# A nanobody against a Streptomyces anti-sigma factor antagonist

An arginine on a strand of the target, an anti-sigma factor antagonist from Streptomyces, was the landmark of this binding site. With a nearby aspartate it formed a charged patch beside a largely helical surface of aliphatic and polar side chains. All structures and binding effects described here were computed, and are best taken as plausible estimates rather than measurements.

Target sequence: MTADEELDTSRPAPSVLAPAGELDMDSIGPLTAEIETALARHNSVVLDASNISFGDSMFLRLVLSTHNQGDLRIAAPSPAVTRLFRVVGADTVLRIYPTLNDALAA

Starting nanobody (VHH): QVQLVESGGGLVQPGGSLRLSCAASGRTFKHITMNWVRQPPGKGLEWVSGINSNGNRTTYADSVEGRFTIIRDNDKKMVYLQMTSLKTEDTAVYYCAKGIHLPFILMLDYEGQGTQVTVSS

Co-folded model of the target and the binder:
Amino acid sequence: MTADEELDTSRPAPSVLAPAGELDMDSIGPLTAEIETALARHNSVVLDASNISFGDSMFLRLVLSTHNQGDLRIAAPSPAVTRLFRVVGADTVLRIYPTLNDALAA
Amino acid sequence: QVQLVESGGGLVQPGGSLRLSCAASGRTFKHITMNWVRQPPGKGLEWVSGINSNGNRTTYADSVEGRFTIIRDNDKKMVYLQMTSLKTEDTAVYYCAKGIHLPFILMLDYEGQGTQVTVSS
Repeated sequence: MTADEELDTSRPAPSVLAPAGELDMDSIGPLTAEIETALARHNSVVLDASNISFGDSMFLRLVLSTHNQGDLRIAAPSPAVTRLFRVVGADTVLRIYPTLNDALAA
Repeated sequence: QVQLVESGGGLVQPGGSLRLSCAASGRTFKHITMNWVRQPPGKGLEWVSGINSNGNRTTYADSVEGRFTIIRDNDKKMVYLQMTSLKTEDTAVYYCAKGIHLPFILMLDYEGQGTQVTVSS
């Protein structure tokens, strides 16, 4: 960082969460807790969804609930997550970015 | 958190117009989806209209499409419902709500007192 270039650091960087694998009733707990912490600390969270291989209705409800609570950005959703969002129309309301860098710059 | 206060209701004749306002608080307002819902006398809540966070996508219940317009102003933290061609069936308490209305998904949070709209001759 140079002295002449003020990076977009005017507010705290959001927490980046990058869960992997299948997210369902049995496995959603850790992500839920991390989201609650991120919202409490920054009122924001960036979800890197590139390594999520499957998400069910529990994952979907968590994502939509988070969107209703604060600044949620979805980065690089996997094909499975992209399909889930499209089927239910969540892609029309969620803030989705092709890459993690795009989500962080937003 | 976002807190919501509705205003602008009143008594109008059929065919009349009203503009409802919703004043929001909280710095996350500009990131969330906003909606209007209404409760007709003696009935449950029904969703009326929704608008995404930047305002470029709006949705309407079939019963109001073409007559109502949802608008948001993120700088002023306001949501509006411009109602025209009002009918007696539009009589209800109207609430501003944050959240999601999608096929098979209803996740709406409303906390205001609502504003009464009465349409009668």

Residues are numbered sequentially along each chain, not by an antibody scheme. In the starting model, the binder's CDR1 met that arginine, R95, and the aspartate, D71. CDR2 reached target T92, while CDR3 lay across target L64 and V93. Each variant was made from, and compared with, the best design so far, called the template.

## The charged patch at target R95

The first change was S53→T in the binder's CDR2, where the serine only grazed target R95. Set against the template, the variant was predicted to be an equivalent binder, and serine stayed. The threonine brushed target H67 instead, and neither contact seemed substantial enough to matter.

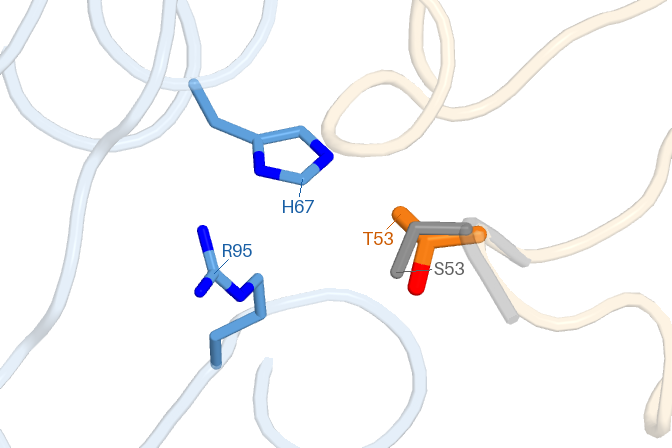
Binder S53→T near target H67 and R95, with the old side chain in gray, the new one in orange and target residues in blue. Here and below, any dashes link polar atoms that lie close in one sampled model; the discussion ignores those that don't recur across predictions.

H31→F replaced a binder histidine that rested against target D71 and R95 and was hydrogen-bonded to the arginine. Incorporating it boosted predicted affinity greatly, and the variant became the template. The phenylalanine kept both packing contacts without the hydrogen bond. A larger, nonpolar ring may have made a better partner for the arginine's flat guanidinium group and aliphatic stem.

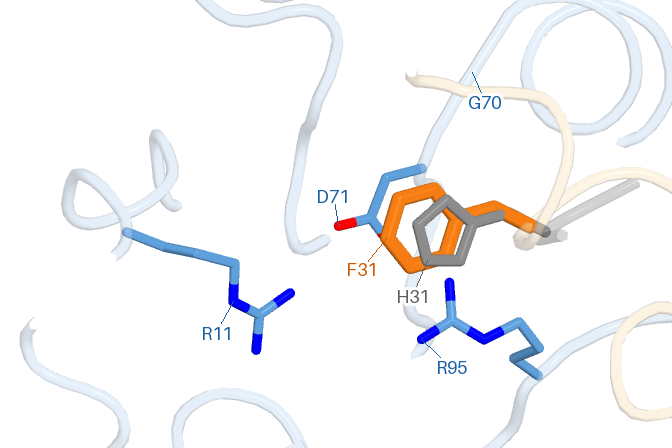
Binder H31→F with target R11, G70, D71 and R95.

F31→N exchanged that ring, lying on target D71 and R95, for a small amide. With asparagine present, the binder's modelled hold loosened sharply, and F31 was retained. No reliable pose emerged, so the loss of a broad packing surface was only a likely explanation.

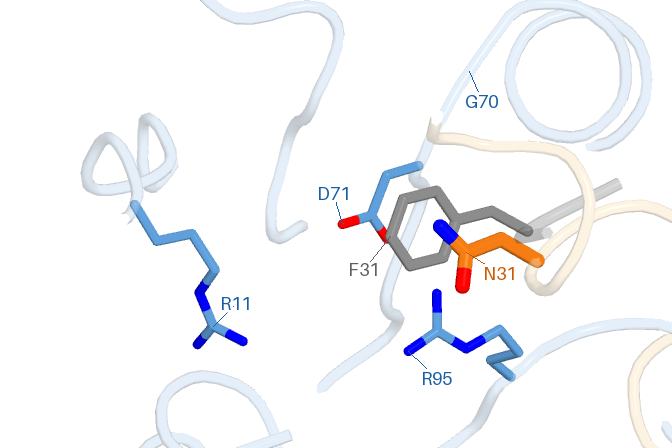
Binder F31→N with target R11, G70, D71 and R95.

## The helical surface from target T92 to N68

R57→K altered a binder arginine that leaned on target T92. Applied to the template, it was computed to be binding-neutral and was not adopted. Lysine made the same contact, suggesting that one long, flexible cation could stand in for the other.

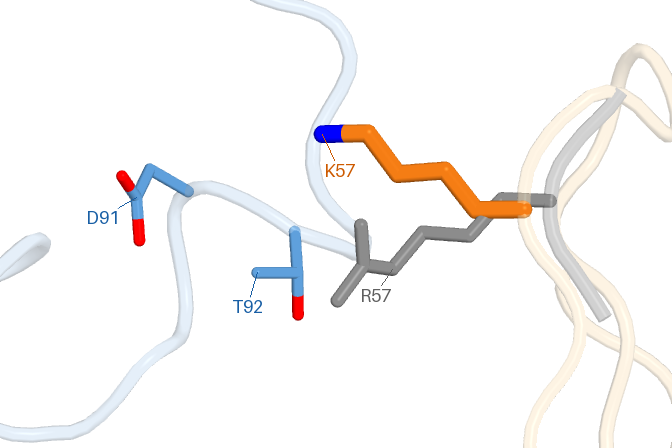
Binder R57→K beside target D91 and T92.

G99→I added a branched side chain at the start of the binder's CDR3, where glycine had only a glancing contact with target N68. Its predicted effect on target engagement was a large reduction, so glycine remained. The variant could not be placed on the target with confidence. Isoleucine may have lacked room, or the loop may have needed a backbone shape that glycine adopts more easily.

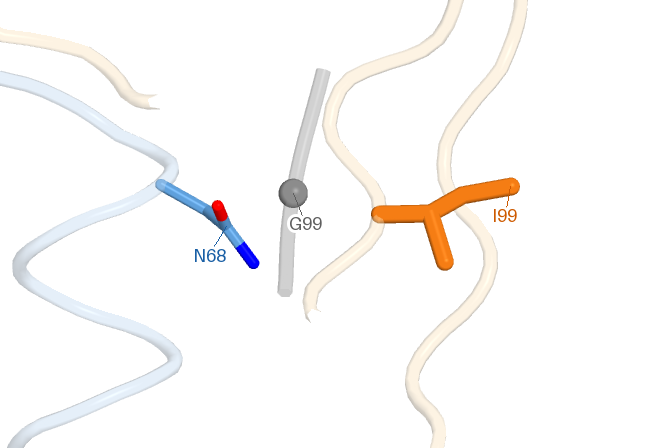
Binder G99→I beside target N68.

I100→V shortened the next binder residue, which sat against target L64 and V93. This variant was predicted to be a stronger binder than the template, and replaced it. Valine preserved both contacts, and binder L102 now reached target L64 as well. Trimming one carbon probably let the loop settle more closely onto the hydrophobic patch.

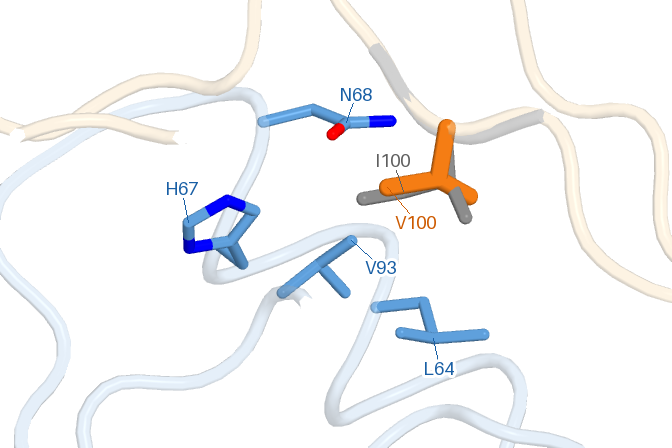
Binder I100→V among target L64, H67, N68 and V93.

R57→S cut back the binder arginine resting on target T92. Incorporating it left predicted affinity about the same, and the template stood. Serine scarcely reached the threonine, which implied that the arginine's charge and packing had brought little net benefit.

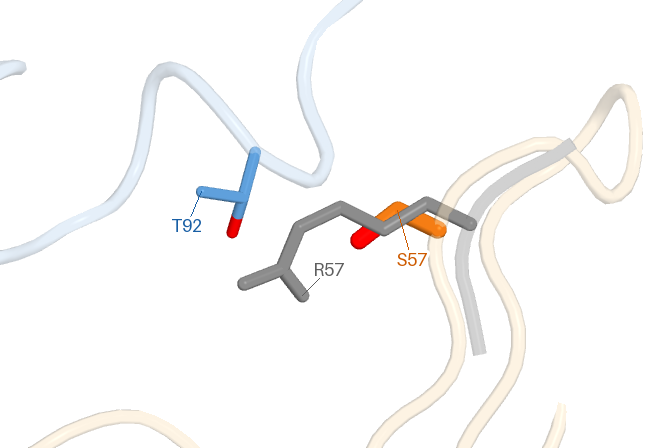
Binder R57→S beside target T92.

## The surfaces beneath CDR1 and CDR3

F31→K put a cation in place of the binder ring that covered target D71 and R95. With lysine present, the computed hold on the target became far looser, and the change was dropped. Lysine still touched both residues, but it brought a positive charge close to R95, and binder I32 lost its contact with target N68. Repulsion and the missing ring probably outweighed any attraction to the aspartate.

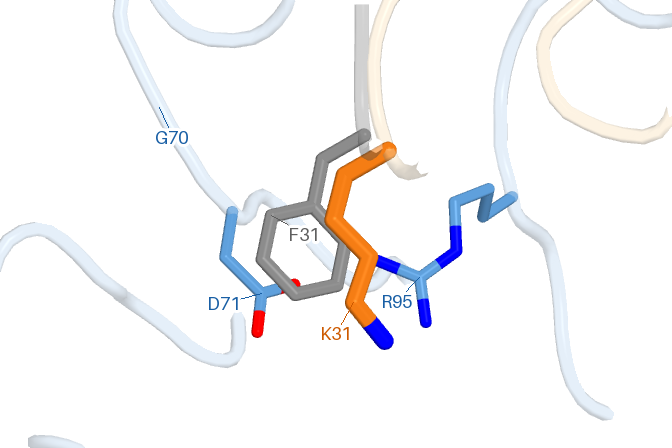
Binder F31→K with target G70, D71 and R95.

L102→R changed a binder leucine nestled among target L64, G89, A90 and V93. Applied to the template, it strongly disfavored binding in the prediction, and leucine was kept. There was no dependable pose to inspect, but this nonpolar patch presumably offered little compensation for stripping water from a charged group.

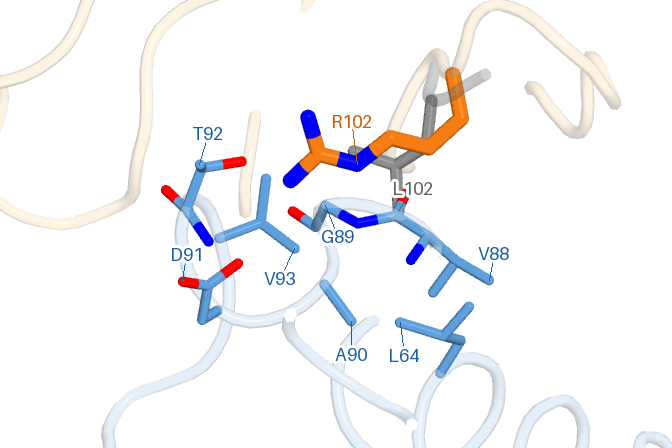
Binder L102→R, overlaid on the earlier design's pose, with target L64, G89, A90, V93 and their neighbors.

I32→R replaced the binder isoleucine that lay against target N68. The modelled effect was reduced engagement, and the template was unchanged. Arginine contacted target N68 and Q69 and hydrogen-bonded to the backbone of both, but binder T33 lost its backbone hydrogen bond with target H67. The new bonds apparently did not repay that loss and the cost of ordering a flexible side chain.

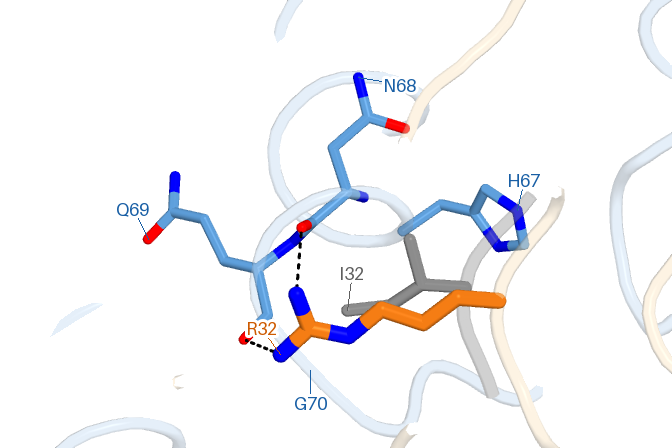
Binder I32→R along target H67, N68, Q69 and G70.

L102→V shortened the binder leucine that spanned target L64, G89, A90 and V93. Set against the template, the variant was a weaker predicted binder and was put aside. Valine retained G89 and V93 but no longer reached L64 or A90. The position seemed to require length as well as hydrophobicity.

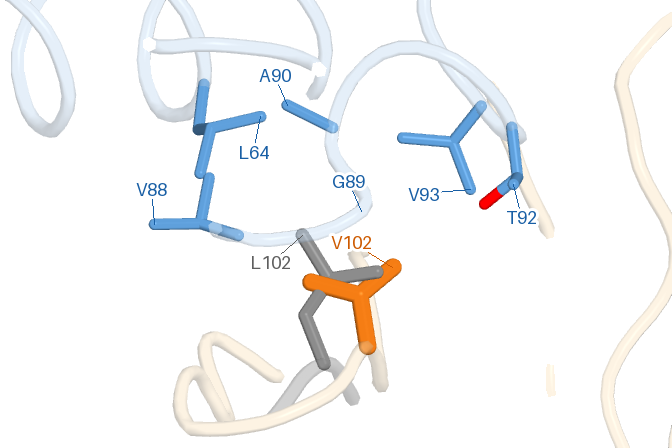
Binder L102→V with target L64, V88, G89, A90, T92 and V93.

V100→L enlarged the binder valine seated on target L64 and V93. Incorporating it reduced computed affinity, so valine stayed. Leucine kept those contacts and added target H67, but binder L102 came away from target L64 and A90. As with the original isoleucine, extra bulk at position 100 appeared to compromise the fit of L102.

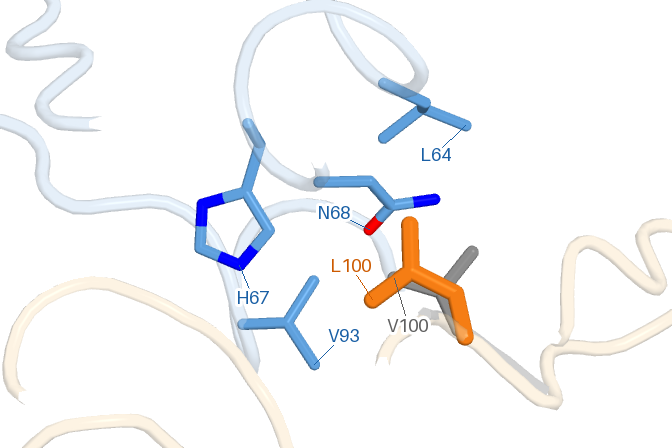
Binder V100→L among target L64, H67, N68 and V93.

## Target T92 and the adjoining hydrophobic patch

R57→H introduced a ring where the binder's arginine met target T92. With histidine present, the predicted hold tightened, and this variant became the template. Histidine rested on the same threonine, so the contacts alone did not explain the gain. A compact ring may have packed at less cost in flexibility than arginine or lysine, while offering more surface than serine.

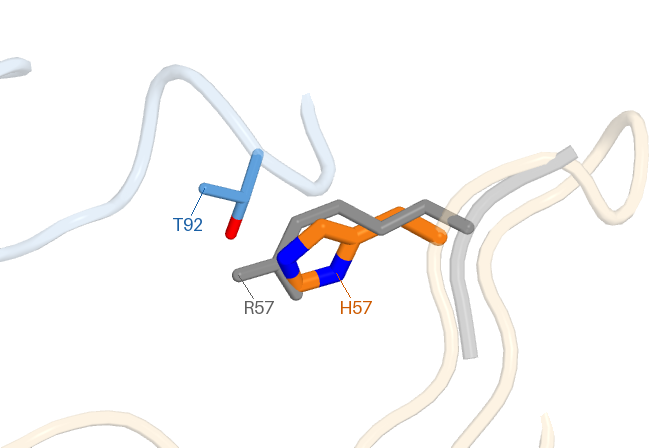
Binder R57→H beside target T92.

I32→Y and L102→Y were made together. Binder I32 had touched target N68, and binder L102 had covered target L64, G89, A90 and V93. Applied to the template, the pair was predicted to disfavor binding heavily and was not carried forward. No trustworthy pose was found. Either tyrosine might have crowded the interface, but their effects could not be separated.

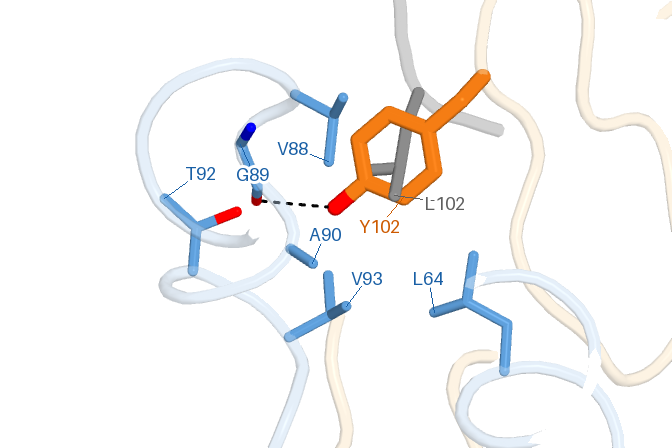
Binder L102→Y, one of the paired changes, with target L64, V88, G89, A90, T92 and V93.

Another variant combined S53→Y with V100→L, changing the binder serine that skimmed target R95 and the valine on target L64 and V93. The computed effect was a decline in engagement, and neither change was kept. Tyrosine now lay against R95, leucine extended to target H67 and N68, and binder N52 gained contact with target V93. However, binder T33 lost its backbone hydrogen bond with target H67, and binder L102 again left target L64 and A90. That last loss echoed V100→L alone and cast suspicion on the leucine, although the tyrosine's own effect remained unknown.

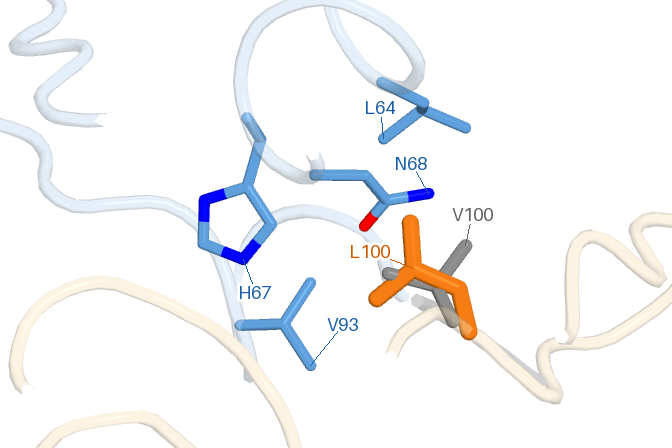
Binder V100→L, one of the paired changes, among target L64, H67, N68 and V93.

## Loop positions bordering the interface

K30→P and L106→I together altered binder residues in CDR1 and CDR3 that had no persistent contact with the target. Set against the template, the variant was predicted to be a stronger binder, and both changes were adopted. Neither new residue engaged the target steadily, and binder I105 lost its contact with target V88, so the contacts left the gain unexplained. An influence on loop shape or stiffness was possible, but neither change could be credited alone.

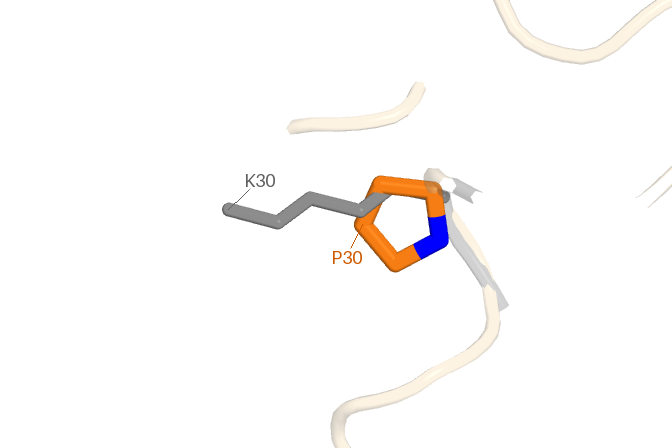
Binder K30→P, with no target residue near enough to be drawn.

N56→S changed an asparagine in the binder's CDR2 that made no lasting target contact. Incorporating it did not appreciably alter expected affinity, and asparagine was retained. Serine also stayed out of steady contact, consistent with a peripheral position.

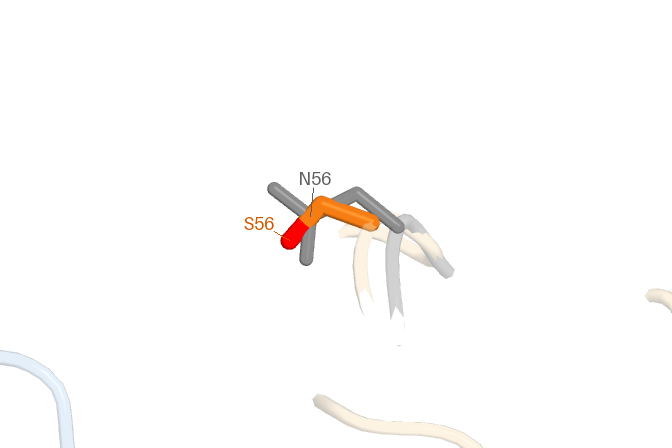
Binder N56→S, with no target residue near enough to be drawn.

## The interface as a whole

The best design carried H31→F, I100→V, R57→H, K30→P and L106→I, and was predicted to bind far better than the starting nanobody. Its interface was modelled with confidence.

Final sequence: QVQLVESGGGLVQPGGSLRLSCAASGRTFPFITMNWVRQPPGKGLEWVSGINSNGNHTTYADSVEGRFTIIRDNDKKMVYLQMTSLKTEDTAVYYCAKGVHLPFIIMLDYEGQGTQVTVSS

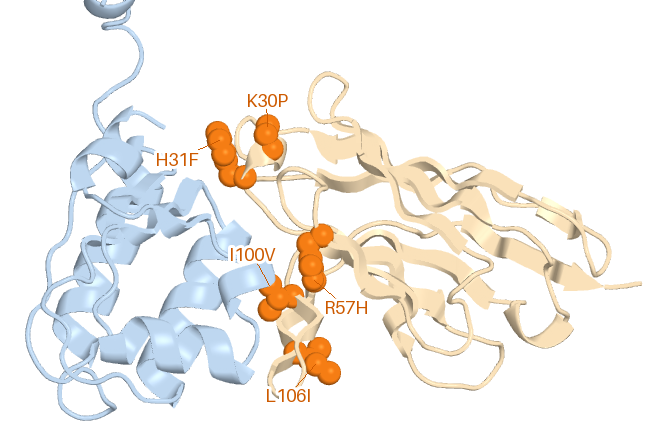
The whole final complex, with the target in pale blue, the binder in pale orange and the side chains that differ from the start as orange spheres.

The predictions favored a binder that covered the target's charged patch with a ring and its hydrophobic patch with closely sized aliphatic side chains. At binder position 31, phenylalanine suited target D71 and R95 best among the residues tried. In CDR3, a compact valine at 100 lay on target L64 and V93, apparently leaving leucine at 102 free to span target L64, G89, A90 and V93. Histidine was preferred at binder position 57, against target T92, and the pairing of P30 and I106 was favored away from direct contact.

Other contacts completed the modelled interface. Binder I105 lay on target L60, R61 and L64, binder M107 on target L64 and S65, binder I32 on target N68, and binder T28 on target N43 and G70. Hydrogen bonds involving backbone atoms joined binder T33, N52 and M107 to target H67, T92 and N68, respectively.

On the binder, the predictions argued against asparagine or lysine at 31, arginine at 32, isoleucine in place of G99, aliphatic residues larger than valine at 100, and a shorter or positively charged residue at 102. More generally, they favored preserving the fit of binder L102 and the backbone hydrogen bond of binder T33 over adding contacts at their expense.